Mutating an antibody Fv against an archaeal PINc nucleotide-binding protein

The target is an archaeal protein containing a PINc nucleotide-binding domain: MDIVVDANILFSALIKDDHIRGLLLFIKHKIYVPEFILDEINKYKEEIIKRGNISEEEFKEVFNEILENSKINIVPKEDFESYIGKAREISPDLKDIHYFALALKLNCPICSDDKDFKRQDKVKILKTSEVDIY

The starting antibody Fv, numbered sequentially along each chain, is: VH: QVQLQHSGGGLEQPGGSLRISCAASGFNFSIYRFSWVRQAPGKGLQWVSTISDTGDSEHYADSVRGRFTVSRDTSKNMVYLQMNSLRVEDTALYYCVKQKNVRDFWGQGTLVTVSS VL: DIQMTQSPATLSVSPGETVTLSCRASQSVDYSWAWYRHKAGQAPMILVSGFPFFVSGAPARFSGSGYGTEFTLTITSLQSEDFAVYYCLQYKNAPQTFGQGTKVEVK

The two are predicted to dock like this:
Amino acid sequence: MDIVVDANILFSALIKDDHIRGLLLFIKHKIYVPEFILDEINKYKEEIIKRGNISEEEFKEVFNEILENSKINIVPKEDFESYIGKAREISPDLKDIHYFALALKLNCPICSDDKDFKRQDKVKILKTSEVDIY
Amino acid sequence: QVQLQHSGGGLEQPGGSLRISCAASGFNFSIYRFSWVRQAPGKGLQWVSTISDTGDSEHYADSVRGRFTVSRDTSKNMVYLQMNSLRVEDTALYYCVKQKNVRDFWGQGTLVTVSS
Amino acid sequence: DIQMTQSPATLSVSPGETVTLSCRASQSVDYSWAWYRHKAGQAPMILVSGFPFFVSGAPARFSGSGYGTEFTLTITSLQSEDFAVYYCLQYKNAPQTFGQGTKVEVK
């Protein structure tokens, strides 16, 4: 089952959360994120570096390894922008509309440990503990 | 080793049809999006079409919309561009481009010539 | 469509020189730009992208800079394979568009 992951899942992998890195490494299904996640990574890069206790060069290396070798697929906005209107109607928080639009386009669940995502019933929300890696 | 092998190029008359192909090997085909990019003689590069990894999203330059169709066959690791209602301005070298996460890899291209 | 305008159109230089090529977009593309080298008889090769922390397989002598509407490619210590045509690309909005090209030729 393919999934969309929220920004915090990717941030956890970037700050060396071994549980999240293990999930991303062993999952057999495709993982999707909207292109918007790139703006969020750039916005929070200094916080990620500090919280991960890593150098900027190490952050760059990890980020590029994810881009090159990951199961994560960054989906261009043009592929799902027609779903933004519907996503705005259902997303509990406007900051998350890109994740909902992508999930609606792909007809797949969102993986998030943020309880706010469950405050709607149009898109299935899975916690990281609920994702089937087989 | 990553390879993108082109086929199907050639000569056609205006109004004709041609299908060009790109065979992929040496990587996991199913996780990549693909684009067609062309270069007309003496001109620069022009993005023609893109197909998502699932094949459910297709994008076209305005100059080819309604005439060209991009498709993929994951069981054969193939990407296709069906070109209908060909025009002289469609004469170009057509590249198949493998793309994921701001990285790409370009094939060597196949020549399509449209002339009377 | 976003128009990409490159300058100069042609640049005549000697091996070992450092050069800077420019590209201007008709509207902001933020970080969503890239530079390509296209050598005669070969496929185009991506050199740099504006995306933060992007690392390509291109030689370290290639560097890019810019945000919004203005972007540059700097090539330090030109090598024989660098005498080619260079293109900038925006991928912010469909359709993706290239600049018209800059030819770098030997003096």

Every structure here, and every judgement of whether a mutation strengthens, weakens or preserves binding, is computed rather than measured.

The first variant is heavy-chain Lys100→Phe, in CDR-H3, where the lysine hydrogen-bonds to the backbone of target Leu67 and Ile72. Lys100→Phe: a far worse binder, by prediction. The model finds no reliable placement for the antibody, so there are no new contacts to inspect. A lysine can reach exposed backbone carbonyls and donate hydrogen bonds to them, whereas a phenyl ring is bulky and has no donor, which probably accounts for the loss. The starting design remains the current lead.

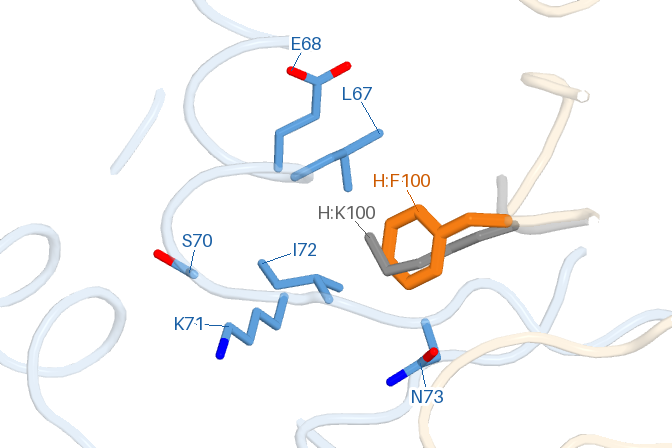
Heavy-chain Lys100→Phe beside target Leu67, Ile72 and Asn73, with the old side chain in gray, the new one in orange and target residues in blue. In every panel, a dashed line is a polar contact in that particular model; the text goes by what most predictions agree on, which may be fewer bonds.

Heavy-chain Asp53→Ile alters CDR-H2. The aspartate forms a salt bridge with target Lys30, and both hydrogen-bonds to and rests against target Tyr32. Once Asp53→Ile is made, the predicted interaction is severely undermined. No trustworthy complex emerges. Isoleucine is similar in length but can neither pair with a charge nor accept a hydrogen bond, so this site seems to need polar chemistry. The mutation is dropped.

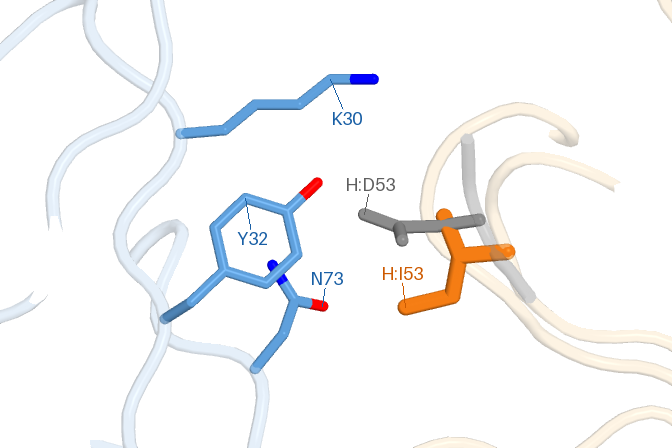
Heavy-chain Asp53→Ile with target Lys30, Tyr32 and Asn73.

The next variant combines heavy-chain Ser57→Phe + light-chain Tyr31→Thr + light-chain Ser32→Phe. Ser57, in CDR-H2, lies against target Asp79 and hydrogen-bonds to target Lys105. In CDR-L1, Tyr31 has no consistent contact and Ser32 only grazes target Glu35. The computed call on this combination: far worse. The binding mode becomes uncertain. Putting large rings in place of serines could crowd these charged surfaces, but no single mutation can be blamed, and none is kept.

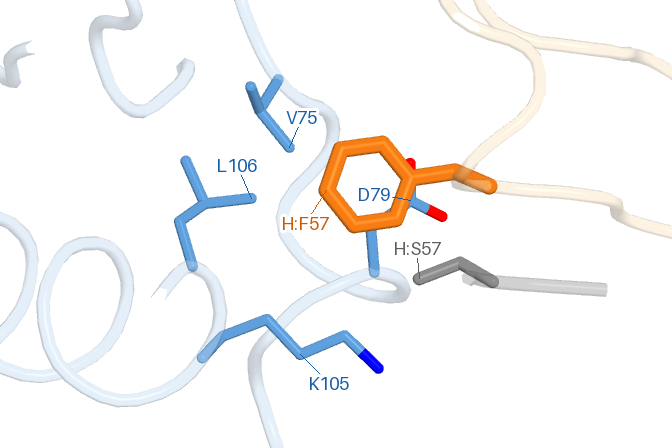
Heavy-chain Ser57→Phe with target Asp79, Lys105 and Leu106.

Light-chain Pro52→Asp changes a CDR-L2 residue that leans on Asn42, in a target helix. Pro52→Asp: a better predicted binder. The aspartate forms a salt bridge with target Lys45, although it also comes near the like-charged Glu56. Its neighbours resettle: light-chain Phe51 gains Asn42, and light-chain Phe53 trades Lys45 and Lys60 for Leu38 and Ile41. Heavy-chain Arg103 stops resting on target Glu68. The new charge pair and the more hydrophobic seat for Phe53 plausibly outweigh the repulsion. This variant becomes the current lead.

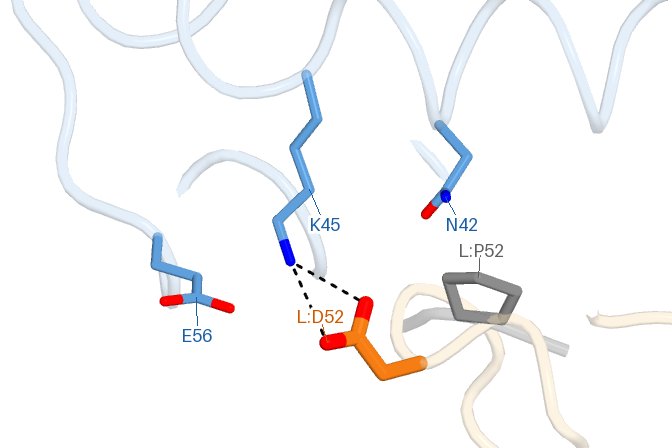
Light-chain Pro52→Asp with target Asn42, Lys45 and Glu56.

Heavy-chain Thr50→Ile + light-chain Phe54→Trp + light-chain Tyr91→Asn follows. Thr50 makes no stable contact, and Tyr91, in CDR-L3, just brushes target Glu35. Phe54, in CDR-L2, sits on a hydrophobic patch formed by target Leu38, Phe63 and Leu67. With these mutations made, the modelled interaction is greatly weakened. The antibody cannot be placed with confidence. Tryptophan may be too large for the patch, though the other changes could equally have disturbed the loops. The current lead stands.

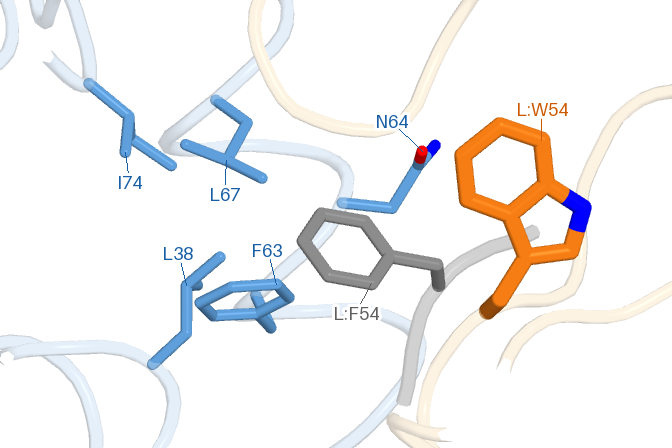
Light-chain Phe54→Trp with target Leu38, Phe63 and Leu67.

Heavy-chain Ile31→Arg concerns a CDR-H1 residue that, in the current lead, only skims target Asn73. Ile31→Arg — predicted call: about the same. The arginine makes glancing contact with target Glu68, Ser70, Lys71 and Asn73 but forms no salt bridge. In the heavy chain, Arg103 gains packing on target Leu67, while Asn101 loses its hydrogen bond to the backbone of target Ile72. A flexible side chain at the rim probably adds little without a firm partner, and it is not adopted.

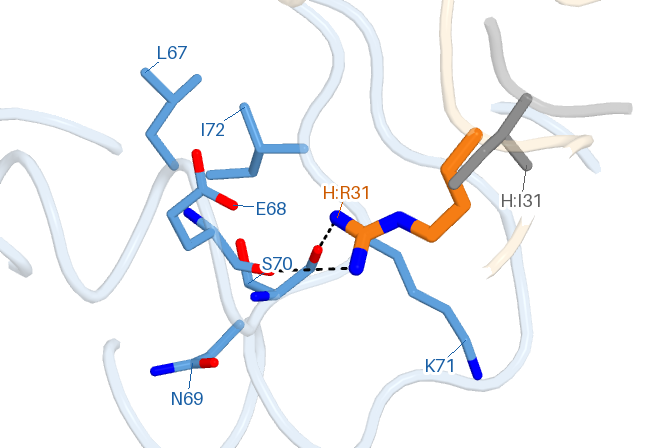
Heavy-chain Ile31→Arg with target Glu68, Ser70 and Lys71.

Light-chain Phe53→Tyr adds a hydroxyl to a ring nestled among Leu38, Ile41, Asn42, Phe59 and Phe63 of the target's helices. The residue also has a backbone hydrogen bond with target Asn64. Phe53→Tyr: a much worse binder in the prediction. The tyrosine hydrogen-bonds to Asn42 and touches Lys60, keeping Phe59 and Phe63 but losing Leu38, Ile41 and the Asn64 bond. Light-chain Phe54 comes off Phe63, and light-chain Val55 loses its own backbone bond with Asn64. The hydroxyl seems to pull the ring out of its hydrophobic seat and shift the loop, a cost the new hydrogen bond does not repay. Phenylalanine stays.

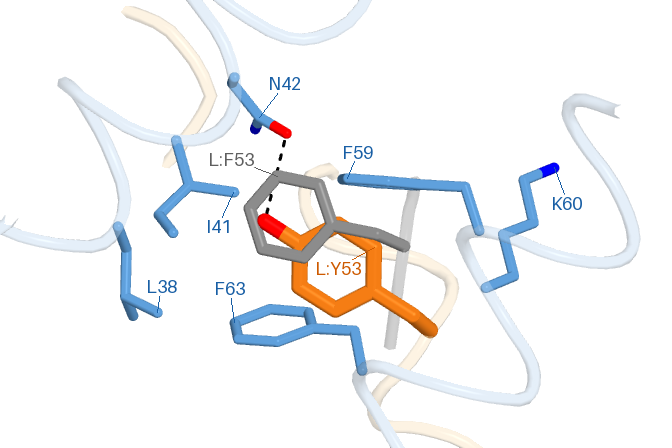
Light-chain Phe53→Tyr with target Leu38, Ile41, Asn42, Phe59 and Phe63.

Light-chain Phe53→Leu puts a smaller, aliphatic side chain among the same target residues. Once Phe53→Leu is made, the interaction is expected to be badly undermined. No dependable pose is found. Leucine is hydrophobic but probably cannot span the pocket as a flat ring does. Together with the tyrosine result, this suggests that the site demands both aromatic shape and a nonpolar tip. The current lead is unchanged.

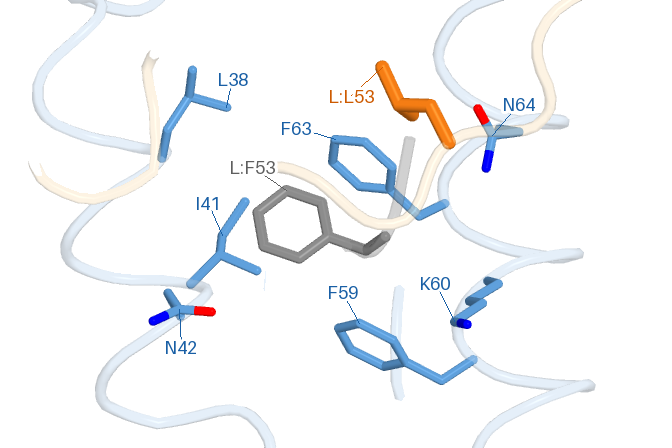
Light-chain Phe53→Leu, laid onto the earlier design's pose, with target Leu38, Ile41, Phe59 and Phe63.

Light-chain Phe54→Leu makes the same substitution one position along, where the ring covers target Leu38, Phe63 and Leu67. Phe54→Leu — computed call: better. Leucine keeps Leu38 and Phe63 and gives up Leu67. Elsewhere, heavy-chain Lys100 gains a hydrogen bond to target Asn73, and light-chain Tyr91 settles against target Glu35. A smaller hydrophobic residue may let the surrounding loops seat more closely. That would fit the poor result with tryptophan, although that mutation was never tried alone. Leu54 joins Asp52 in the current lead.

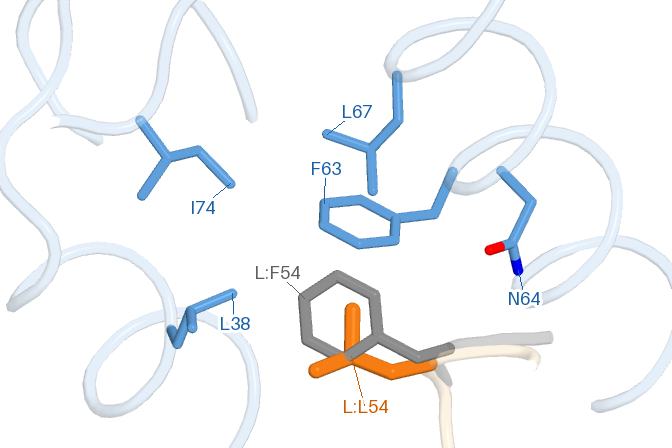
Light-chain Phe54→Leu with target Leu38, Phe63 and Leu67.

Light-chain Lys92→Tyr replaces a CDR-L3 residue in light contact with target Asp39 and Lys77. Lys92→Tyr: a worse predicted binder. The tyrosine makes a backbone hydrogen bond with Lys77, and light-chain Asp30 is no longer close to the like-charged Asp39. Both changes look favorable, so the contacts do not explain the result. Possibly the lysine's positive charge helps near this acidic part of the target. It is retained.

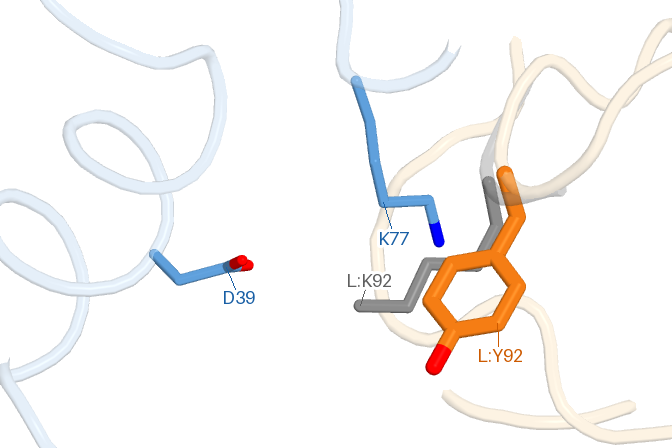
Light-chain Lys92→Tyr with target Asp39 and Lys77.

Next comes heavy-chain Ser57→Thr + light-chain Phe51→Tyr + light-chain Val55→Ala. Ser57 hydrogen-bonds to target Lys105, and Phe51 lies across target Leu38, Asp39 and Asn42. Val55 touches target Asn64 and shares a backbone hydrogen bond with it. Once these mutations are made, the predicted interaction is preserved at about the level of the current lead. Thr57 exchanges the Lys105 bond for packing on Asp79, Tyr51 adds a hydrogen bond to Asp39, and Ala55 keeps the Asn64 contacts. Light-chain Asn93 loses a hydrogen bond to target Lys77. The changes may each be neutral or may cancel, and none is carried forward.

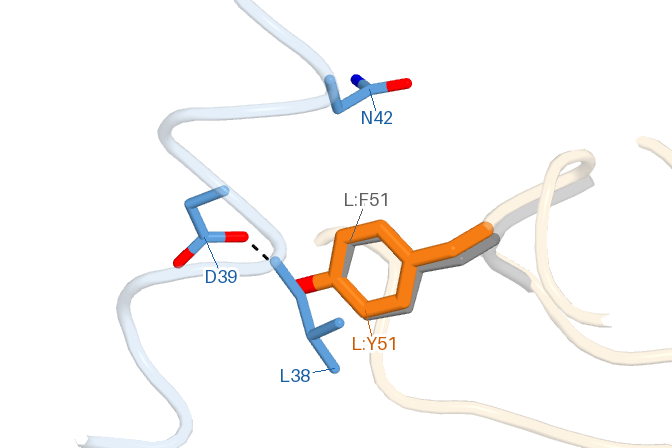
Light-chain Phe51→Tyr with target Leu38, Asp39 and Asn42.

Heavy-chain Ser57→Leu changes that same serine alone, the one bonded to target Lys105. Ser57→Leu — modelled call: no real difference. Like threonine, leucine gives up the hydrogen bond and rests on target Asp79. The bond therefore seems dispensable or readily offset by packing, and the position appears to accept moderately larger side chains. The current lead keeps serine.

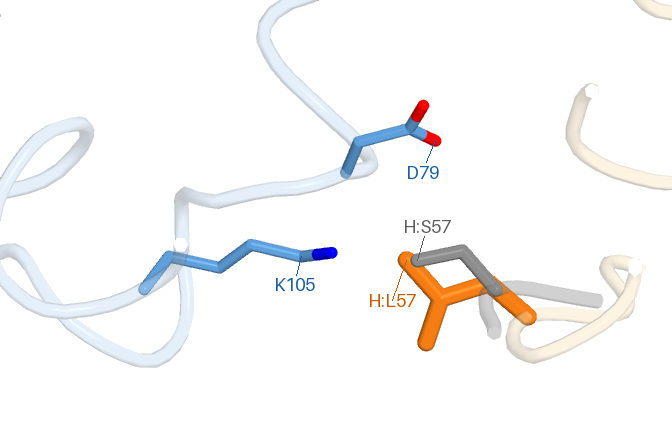
Heavy-chain Ser57→Leu with target Asp79 and Lys105.

Heavy-chain Arg33→Trp involves a CDR-H1 residue that lies against target Pro76 and forms salt bridges with target Glu78 and Asp79. Arg33→Trp: a far worse binder, as computed. The tryptophan finds no lasting contact. Heavy-chain Asp56 and Ser57 also lose target Lys105, and heavy-chain His59 comes away from Glu78. New contacts of heavy-chain Tyr32 with target Glu68, and of heavy-chain Asp53 with target Lys30, do not compensate. The arginine probably anchors this side of the antibody to the acidic patch, which a neutral ring cannot do. It stays.

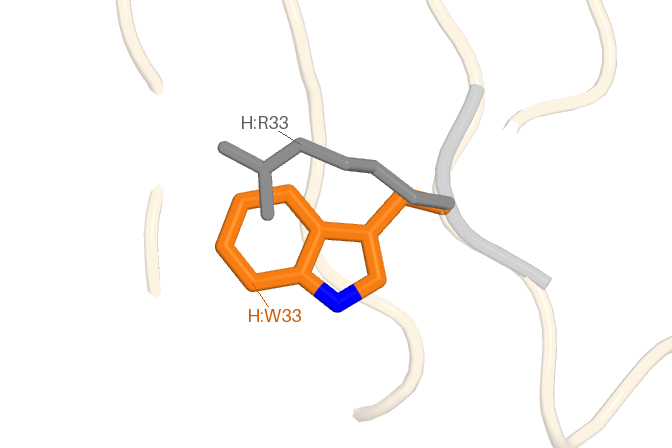
Heavy-chain Arg33→Trp, with the old binder laid onto the new pose.

Another variant joins heavy-chain Thr54→Ile + light-chain Ser32→Tyr + light-chain Val55→Leu. Neither Thr54 nor Ser32 touches the target consistently, while Val55 has its packing and backbone hydrogen bond with target Asn64. Once these mutations are made, the predicted interaction is strengthened. Tyr32 lies against target Glu35 and Asp39 and hydrogen-bonds to Asp39. Leu55 keeps Asn64 and extends to target Lys60, whereas Ile54 merely grazes target Lys30. Heavy-chain Ser57 loses its bond to Lys105, and light-chain Phe51 loses Asp39. Longer side chains reaching unused surface are a likely explanation, but the credit cannot be divided among them. All three are carried forward.

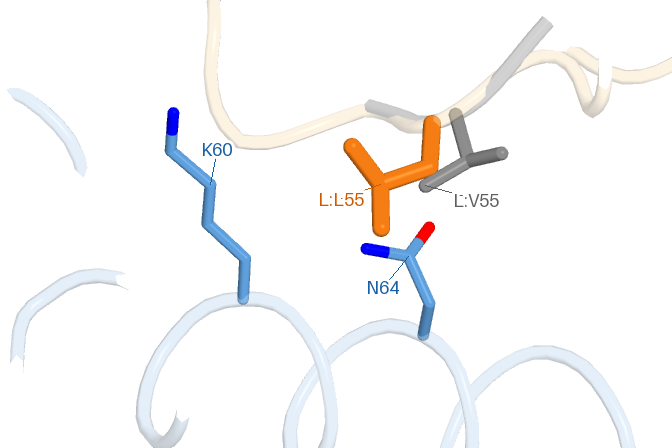
Light-chain Val55→Leu with target Lys60 and Asn64.

The best design overall carries heavy-chain Thr54→Ile together with light-chain Ser32→Tyr + Pro52→Asp + Phe54→Leu + Val55→Leu. Its interface is modelled confidently, and it is predicted to bind far better than the starting antibody.

Its sequence is: VH: QVQLQHSGGGLEQPGGSLRISCAASGFNFSIYRFSWVRQAPGKGLQWVSTISDIGDSEHYADSVRGRFTVSRDTSKNMVYLQMNSLRVEDTALYYCVKQKNVRDFWGQGTLVTVSS VL: DIQMTQSPATLSVSPGETVTLSCRASQSVDYYWAWYRHKAGQAPMILVSGFDFLLSGAPARFSGSGYGTEFTLTITSLQSEDFAVYYCLQYKNAPQTFGQGTKVEVK

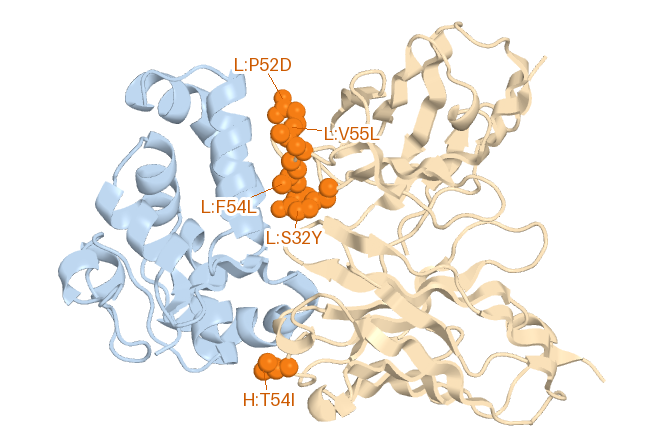
The whole final complex, with the target in pale blue, the antibody in pale orange and side chains that differ from the start as orange spheres.

Against this target, the predictions favor a hydrophobic CDR-L2 contact supported by well-matched polar groups. The helical surface of target Leu38, Ile41, Phe59 and Phe63 prefers phenylalanine at light-chain 53, with leucine beside it at 54. Aspartate at light-chain 52 suits target Lys45. Tyrosine at light-chain 32 and leucine at 55 extend the interface over target Glu35, Asp39 and Lys60, though their benefit appears only in combination with heavy-chain Ile54.

On the heavy chain, the predictions favor keeping Arg33 for target Glu78 and Asp79, Asp53 for target Lys30, and the hydrogen-bond donors Lys100 and Asn101 for the target strand from Ile72 to Ile74. Heavy-chain positions 31 and 57 tolerate some change without predicted gain. The changes to avoid are hydrophobic replacements for the charged anchors, an added hydroxyl or a smaller side chain at light-chain 53, and tyrosine in place of light-chain Lys92.